# Antibody Fv designs against the sulfur carrier protein ThiS

The target was the sulfur carrier protein ThiS from Verrucomicrobiales.

Target sequence: MQITLNGQPHELAATRSVEQLLQDVGLGGKPVVVELNLEAIFPRDFSTTQVNDGDRVEIVTLAAGG

Starting Fv, numbered sequentially along each chain: VH: EVQLVESGGVLVKPGGSLKLSCAASGFTFSDYQMSWVRQTPEKRLEWVATIKNTGSKKYYTDDVKGRFTVSRDNARNNLFLQMSHLRSEDTGIYYCSRGFLGLLFEFWGRGTTLTVSS VL: DIQMTQSPTSLSVSVGETVTITCRISENVYGYLAWYQQKEGKSPQLLVYAASNLADGVPSRFSGSGSGTQYSLKINSLQSEDFGNYYCQHHYEEPLTFGGGTKVEIK

Folding the sequences together gives this model.
């Protein structure tokens, strides 16, 4: 399946939770802001929120350095 | 420059109703989620309500659900809070805030004071 | 609901001193913690988000740290304009909650 991740096409082998997507892209356990189809997702809900084919995902990392 | 100006706060008796307004300028209002945050006389801060960019989603703290309704007019750059069944515990300064990263309160207005007293 | 306890409740300090404010939280918020400053007679302003990121325009004398259930805000070399109230806020789940506040008074 294919999603848009930070404005770029991104291939996924299967349906993922937001948490699983974060782990797939190396951001597991890091503070982030996630918008799924323009809706901010509370971090507590990352593991129960599914990402489906055609979804638009924006991830803003909150790492030091700006 | 970002400006948020709240209005409508007055003295109201318990059980009463009131609508607060927030006029926004200096930014593209429809690009931002907006929130109401109140400060009690004891200086505690309490999140009240949040409304997404288009008004499609609204979120409320538990003790105002069913009594308060947040709304927005993107054509006129206004945020509103319709309040009913007011209680003395609703007394405080009500701030309009522009969202940051969806979950944070970046810019705050100067506030409008609501007093609920018999 | 996530309970947030700030300490100290108040403190009196001189310009140039280093101040540390602590926020203890009833549950792990995984670094999703913000700090706000409210100067006397003014509205609150965002200082720190995600535990350690400074908001735009915040002086580098402010820093946030912590993990799990305990977070701190540090003010190095406190300036006269830094007095006021400081609040922590988690941004992990609904409802969003604030700590009870810490009043910083200039001695």
């Amino acid at each position: 399946m294919q999603i848009t991740l930070n404005g770029q096409p991104h291939e996924l082998a299967a349906t993922r939770s937001v948490e699983q997507l974060l782990q797939d892209v190396g951001l597991g356990g890091k503070p982030v802001v996630v918008e799924l189809n323009l809706e901010a997702i509370f971090p507590r809900d990352f593991s129960t929120t599914q990402v489906n084919d055609g979804d638009r995902v924006e991830i803003v990392t909150l790492a030091a350095g700006g | 420059e970002v400006q948020l100006v709240e209005s409508g706060g007055v003295l109201v008796k318990p059980g009463g109703s009131l609508k607060l307004s927030c006029a926004a300028s200096g930014f593209t209002f429809s690009d931002y989620q907006m929130s109401w945050v109140r400060q009690t006389p004891e200086k505690r801060l309490e999140w009240v309500a949040t409304i997404k960019n288009t008004g499609s989603k609204k979120y409320y703290t538990d003790d105002v659900k069913g009594r308060f309704t947040v709304s927005r007019d993107n054509a006129r750059n206004n945020l509103f809070l319709q309040m009913s069944h007011l209680r003395s515990e609703d007394t405080g300064i009500y701030y309009c805030s522009r969202g940051f990263l969806g979950l944070l309160f970046e810019f705050w207005g100067r506030g409008t004071t609501l007093t609920v007293s018999s | 609901d996530i309970q947030m306890t700030q300490s100290p409740t108040s403190l009196s300090v001189s310009v140039g001193e280093t101040v540390t404010i602590t926020c203890r939280i009833s549950e792990n918020v995984y670094g999703y913690l913000a700090w706000y400053q409210q100067k006397e007679g003014k509205s609150p302003q965002l200082l720190v988000y995600a535990a350690s990121n400074l908001a735009d325009g915040v002086p580098s004398r402010f820093s946030g740290s912590g993990s799990g259930t305990q977070y701190s805000l540090k003010i190095n070399s406190l300036q006269s304009e830094d007095f006021g109230n400081y609040y922590c806020q988690h941004h992990y789940e609904e409802p969003l909650t604030f700590g009870g506040g810490t009043k910083v008074e200039i001695k």

Every structure and every effect on binding described here came from computation, not from experiment.

## Design 1: VL Y30→S, Y32→F and L96→A

With VL Y30→S, Y32→F and L96→A, the complex was predicted to be far weaker than the baseline, the starting Fv. The variant could not be placed reliably on the target.

In the baseline, VL Y30 only grazed target P31, whereas VL Y32 lay against P31 and P43 and hydrogen-bonded to the V32 backbone. VL L96 touched target F42. Phenylalanine lacks the hydroxyl for that hydrogen bond and alanine offers little surface, so either loss could have mattered.

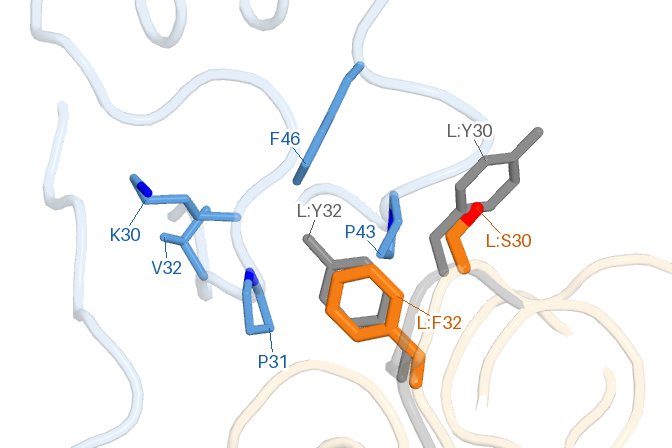
VL Y32→F and Y30→S near target P31, V32 and P43, with old side chains in gray, new ones in orange and target residues in blue. Dashes in these pictures mark polar contacts in a single prediction; only those that persist from model to model count as bonds in the text.

## Design 2: VL E93→A

VL E93→A came out as a predicted improvement and became the baseline. The CDR-L3 glutamate had rested against target R44 and formed a salt bridge with it; alanine kept only the nonpolar contact. The lost bridge does not explain the gain, though an exposed ion pair often barely repays the cost of shedding water and fixing two flexible side chains.

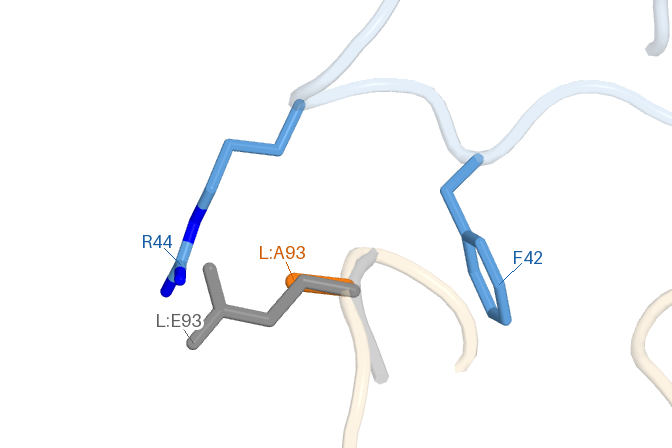
VL E93→A beside target F42 and R44.

## Design 3: VL A93→E and E94→Y

Together, VL A93→E and E94→Y appeared to hurt predicted binding severely. VL A93 had touched target R44 and VL E94 had lain against F42, but the variant had no dependable binding mode. Since restoring E93 merely recreated the starting sequence, which did dock, the bulky tyrosine at VL 94 was the likely culprit.

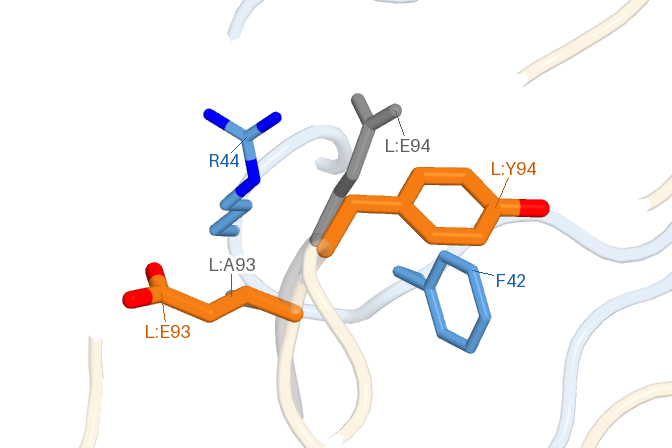
VL A93→E and E94→Y with target F42 and R44.

## Design 4: VH T54→S, F100→H and L103→F

After VH T54→S, F100→H and L103→F, the Fv was predicted to hold the target more tightly than the baseline, and all three edits were carried forward.

Neither VH 54 nor VH 100 made a persistent target contact, before or after. At VH 103 in CDR-H3, leucine had reached only target F42, while phenylalanine covered A40 as well. A broader ring over this nonpolar patch was a plausible source of the gain, although the edits were not tested separately.

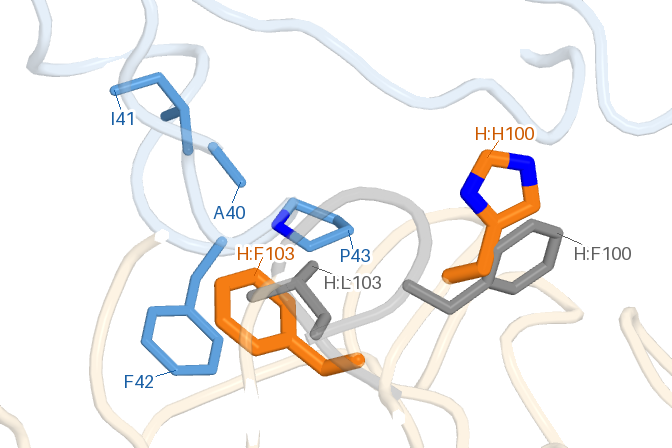
VH L103→F and F100→H, shown with target A40, I41, F42 and P43.

## Design 5: VL A93→Y

The modelled complex with VL A93→Y was much weaker than the baseline. Tyrosine kept alanine's contact with target R44 and added a hydrogen bond. Over in CDR-H2, VH K52 and N53 gained hydrogen bonds to the target backbone at A40 and L38, while VH K57 left E39.

These contacts did not account for so large a loss. Changes that far from the edit suggested that the ring had shifted the whole fit, consistent with VL 93 preferring a small residue.

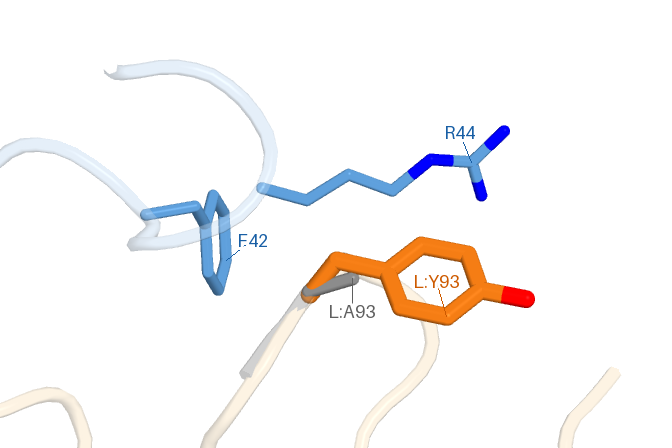
VL A93→Y next to target R44 and F42.

## Design 6: VH L101→I and VL Y32→L

VH L101→I with VL Y32→L amounted to a large predicted setback. The side chain at VH 101 traded target L62 for V33 and V60. Leucine at VL 32 still touched P31 and P43, but lost tyrosine's contact with L62 and its hydrogen bond to the V32 backbone. Nonpolar contact alone may have been insufficient at VL 32, though the VH edit could have shared the blame.

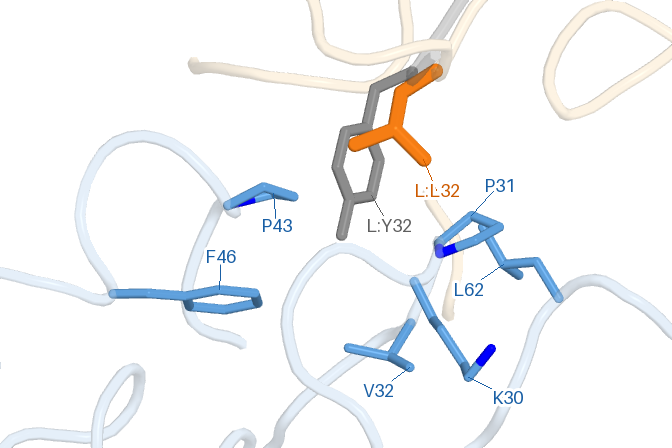
VL Y32→L among target P31, V32, P43 and L62.

## Design 7: VH L101→D and VL L96→D

The pair VH L101→D and VL L96→D seemed to hurt computed binding. The leucines had sat against target L62 and F42, respectively; the aspartates merely brushed V33 and F42, and VH Y59 also came away from F42. A short carboxylate is costly to dehydrate, and these hydrophobic residues probably offered nothing in return.

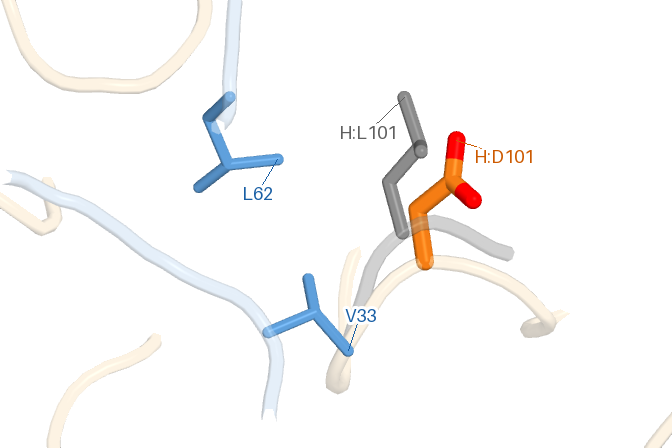
VH L101→D near target V33 and L62.

## Design 8: VH F103→L and VL E94→T

Following VH F103→L and VL E94→T, the predicted grip was looser than the baseline's. VH L103 kept target F42 but gave up A40. VL T94 also kept F42, but the hydrogen bond from its backbone to R44 was gone. Elsewhere, VH K57 left target E39 and VL A50 left P31.

New hydrogen bonds from VH K52, N53 and S54 to target L38–A40 evidently did not compensate. The result fitted a preference for phenylalanine at VH 103 without isolating it.

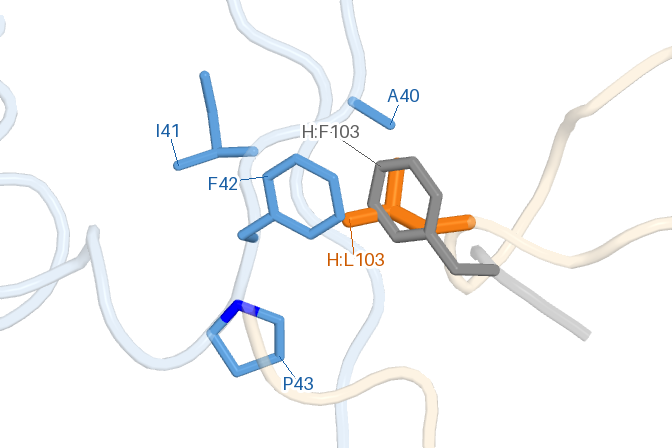
VH F103→L alongside target A40, I41 and F42.

## Design 9: VL N53→S

The VL N53→S complex was predicted to be about as tight as the baseline, which stayed in place. The CDR-L2 asparagine had hydrogen-bonded to the backbones of target L62 and A64 and leaned on A64. Serine retained only the bond to L62, implying that the A64 contacts, near the target's C terminus, contributed little.

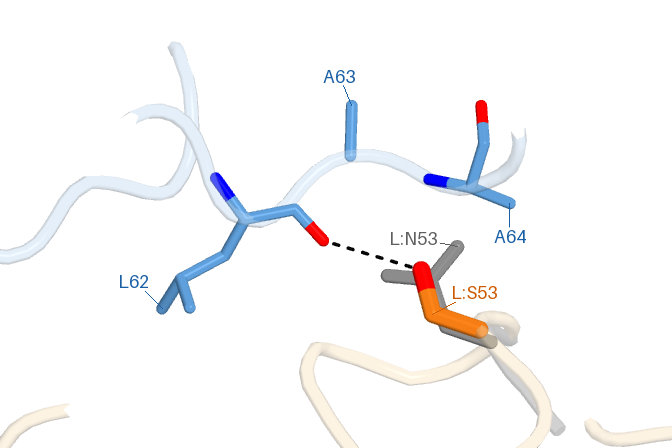
VL N53→S by target L62, A63 and A64.

## Design 10: VH K52→R and Y59→H

VH K52→R with Y59→H was a neutral change in the predictions and was not kept. Lysine had simply touched target E39; arginine added a salt bridge to it, along with contact and a hydrogen bond to the A40 backbone. VH F103 also reached I41. However, VH H59 all but lost tyrosine's contact with F42, and VH K57 left E39, so gains and losses may have cancelled.

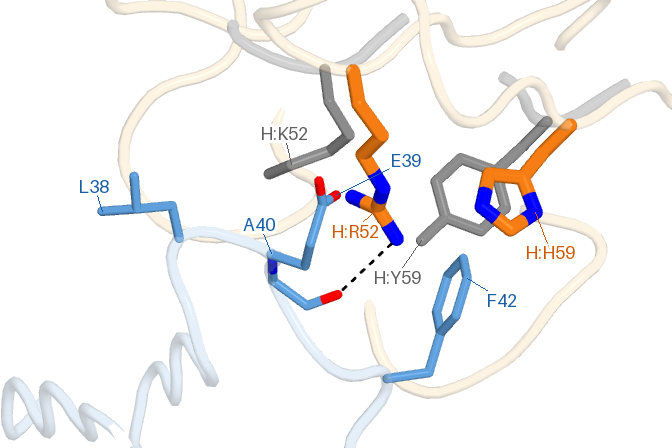
VH K52→R and Y59→H with target E39, A40 and F42.

## Design 11: VL Y32→M, N53→W and A93→W

Combining VL Y32→M, N53→W and A93→W appeared to damage predicted binding badly, and no credible docked arrangement emerged. Methionine could not reproduce the hydrogen bond from VL Y32 to the target V32 backbone. The tryptophans added bulk where VL N53 had met L62 and A64 and where VL A93 had met R44. Any of the three might have been responsible, though a ring at VL 93 had already proved costly alone.

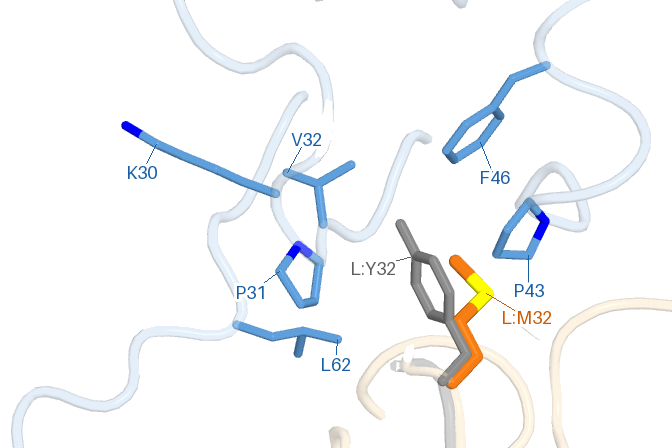
VL Y32→M, laid onto the earlier design's pose, with target P31, V32, P43 and L62.

## Design 12: VL Y32→V and Y92→W

With VL Y32→V and Y92→W in place, the Fv was expected to hold on far more loosely than the baseline. Its position on the target was left uncertain.

Both tyrosines had contacted target P43, and VL Y92 had also lain along R44, sharing a main-chain hydrogen bond with it. Shrinking one side chain and enlarging the other probably spoiled the fit around P43, and valine could not supply the hydrogen bond to V32.

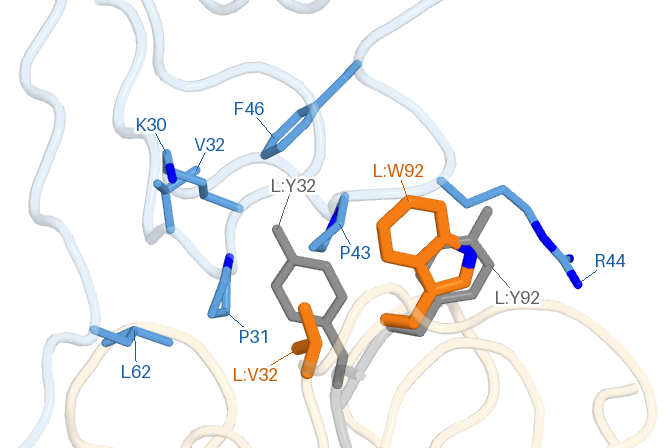
VL Y32→V and Y92→W around target P31, V32, P43 and R44.

## Design 13: VH K52→L and N53→R

The complex carrying VH K52→L and N53→R was predicted to be tighter than the baseline and replaced it. VH L52 touched target E39, as lysine had. VH N53 had lacked a stable partner, but arginine formed a salt bridge with E35, lay against L38 and hydrogen-bonded to its backbone, while its own backbone bonded to E39. VH F103 gained I41, and VH K57 left E39.

Arginine's length and charge seemed well matched to this acidic edge, although leucine's share of the gain was unknown.

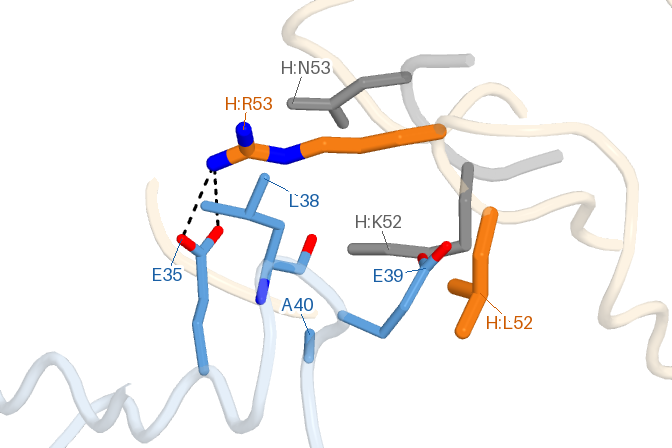
VH K52→L and N53→R facing target E35, L38, E39 and A40.

## Design 14: VH R53→N, VH S54→N and VL A93→K

The predicted result of VH R53→N, VH S54→N and VL A93→K was a setback. The arginine's network dwindled to a slight touch on target L38, and VH N54 lost the hydrogen bond that serine had made to E39 in the baseline.

VL K93 still contacted target R44, but brought a positive charge close to it. The VL E27 salt bridge and the VL E94 backbone bond to R44 both disappeared. Either damaged region could have explained the decline.

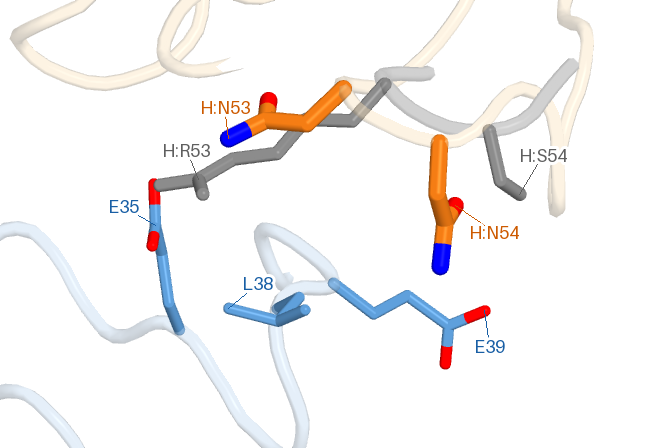
VH R53→N and S54→N near target E35, L38 and E39.

## Design 15: VH R53→N, VL E94→Y and VL L96→P

The set VH R53→N, VL E94→Y and VL L96→P looked very harmful to modelled binding. VH N53 kept none of arginine's contacts with target E35, L38 and E39. VL Y94 and P96 both still touched F42, but the VL 94 backbone bond to R44 was lost, and proline may have distorted CDR-L3. VH Y59 traded F42 for a hydrogen bond to the A40 backbone, and VH F103 lost I41. The damage was too widespread to assign to one edit.

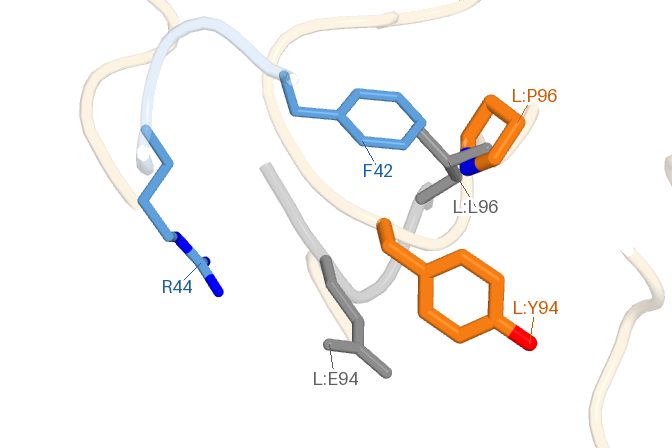
VL E94→Y and L96→P beside target F42 and R44.

## Design 16: VH S54→P and L101→R

After VH S54→P and L101→R, the Fv was predicted to hold on about as tightly as the baseline, which was retained. Proline exchanged serine's hydrogen bond to target E39 for close contact with L38 and E39. VH R101 left L62, settled against E35 and formed a salt bridge with E58.

VH 101 apparently had both nonpolar and acidic partners within reach. Those glutamates might also have disfavored the aspartate tried there earlier.

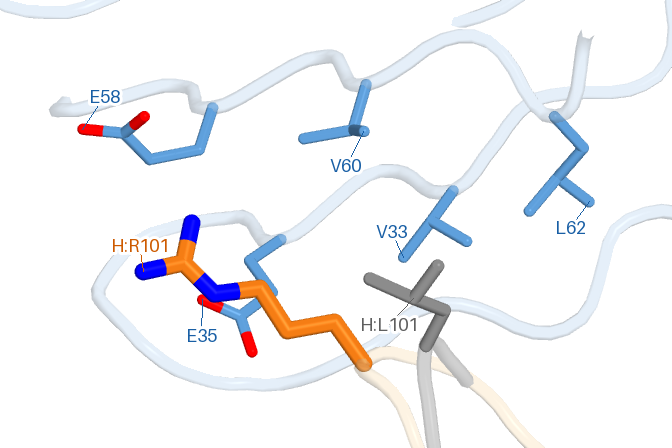
VH L101→R with target E35, E58 and L62.

## Design 17: VL Y32→G, N53→T and E94→Y

VL Y32→G, N53→T and E94→Y added up to a major predicted setback, with no trustworthy placement on the target. In the baseline, VL Y32 had hydrogen-bonded to the target backbone at K30 and V32 and touched P31 and P43; glycine removed that side chain entirely.

Threonine replaced the VL N53 that met target L62 and A64, where serine had been tolerated. That made VL G32 and VL Y94, the latter beside F42, the stronger suspects.

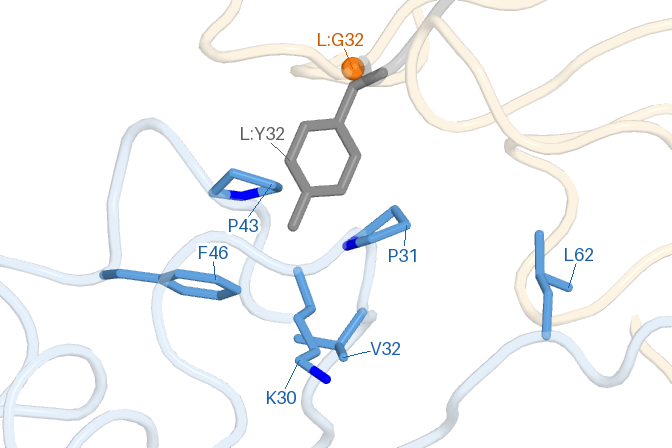
VL Y32→G amid target K30, P31, V32 and P43.

## Design 18: VH F103→V and VL H91→F

VH F103→V with VL H91→F seemed to hurt computed binding greatly. Phenylalanine at VH 103 had spanned target A40, I41 and F42, whereas valine touched V33 and F42. VL H91 had only skimmed P43 and L62, and its replacement pressed against L62.

VH Q33 and L101 picked up contacts with target E35, while the VL E94 backbone bond to R44 broke. The Fv may have resettled around the smaller valine, the new ring, or both.

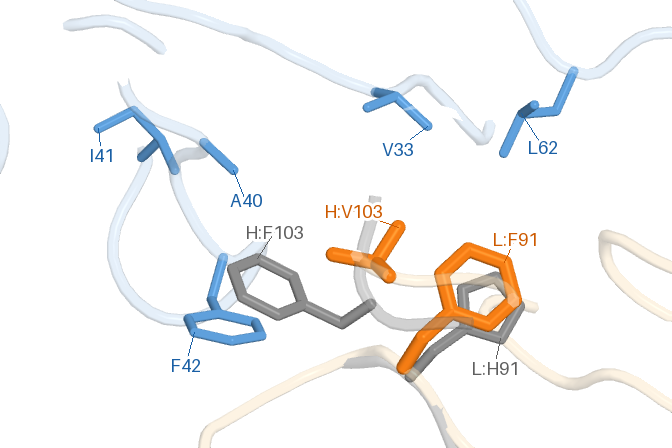
VH F103→V and VL H91→F with target V33, A40, I41, F42 and L62.

## The final design and what ThiS wants from a binder

Design 13 was the best overall, with a confidently modelled interface and predicted binding far better than at the start. It carried VH K52→L, N53→R, T54→S, F100→H and L103→F, plus VL E93→A.

Final Fv: VH: EVQLVESGGVLVKPGGSLKLSCAASGFTFSDYQMSWVRQTPEKRLEWVATILRSGSKKYYTDDVKGRFTVSRDNARNNLFLQMSHLRSEDTGIYYCSRGHLGFLFEFWGRGTTLTVSS VL: DIQMTQSPTSLSVSVGETVTITCRISENVYGYLAWYQQKEGKSPQLLVYAASNLADGVPSRFSGSGSGTQYSLKINSLQSEDFGNYYCQHHYAEPLTFGGGTKVEIK

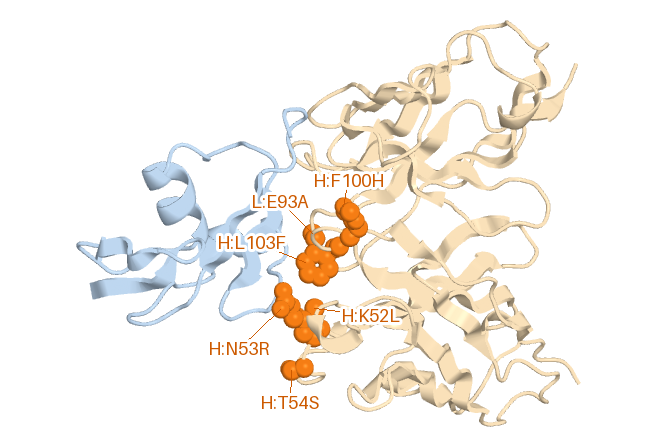
The whole final complex, with the target in pale blue, the binder in pale orange and side chains that differ from the start as orange spheres.

The predictions favored broad nonpolar cover for target A40–F42, with phenylalanine at VH 103 and with VH Y59, VL L96 and VL E94 also against F42. They favored tyrosine at VL 32, whose ring met P31 and P43 while its hydroxyl reached the target backbone. Every design replacing it fared far worse, though always alongside other edits.

At the acidic edge, they favored a long, positive side chain at VH 53 reaching target E35 and L38. Around target R44, they favored a small alanine at VL 93, with the VL E27 salt bridge and the VL 92 and 94 backbone bonds intact. There was more latitude at VL 53, which accepted serine, and at VH 54 and 101, which accepted proline and arginine together.

The predictions argued against tyrosine at VL 93 or 94 and, less directly, against smaller residues at VH 103, aspartate facing target F42 or L62, and positive charge beside R44. Extra hydrogen bonds and salt bridges did not reliably improve predicted binding, so they appeared worth having only where the surrounding fit survived.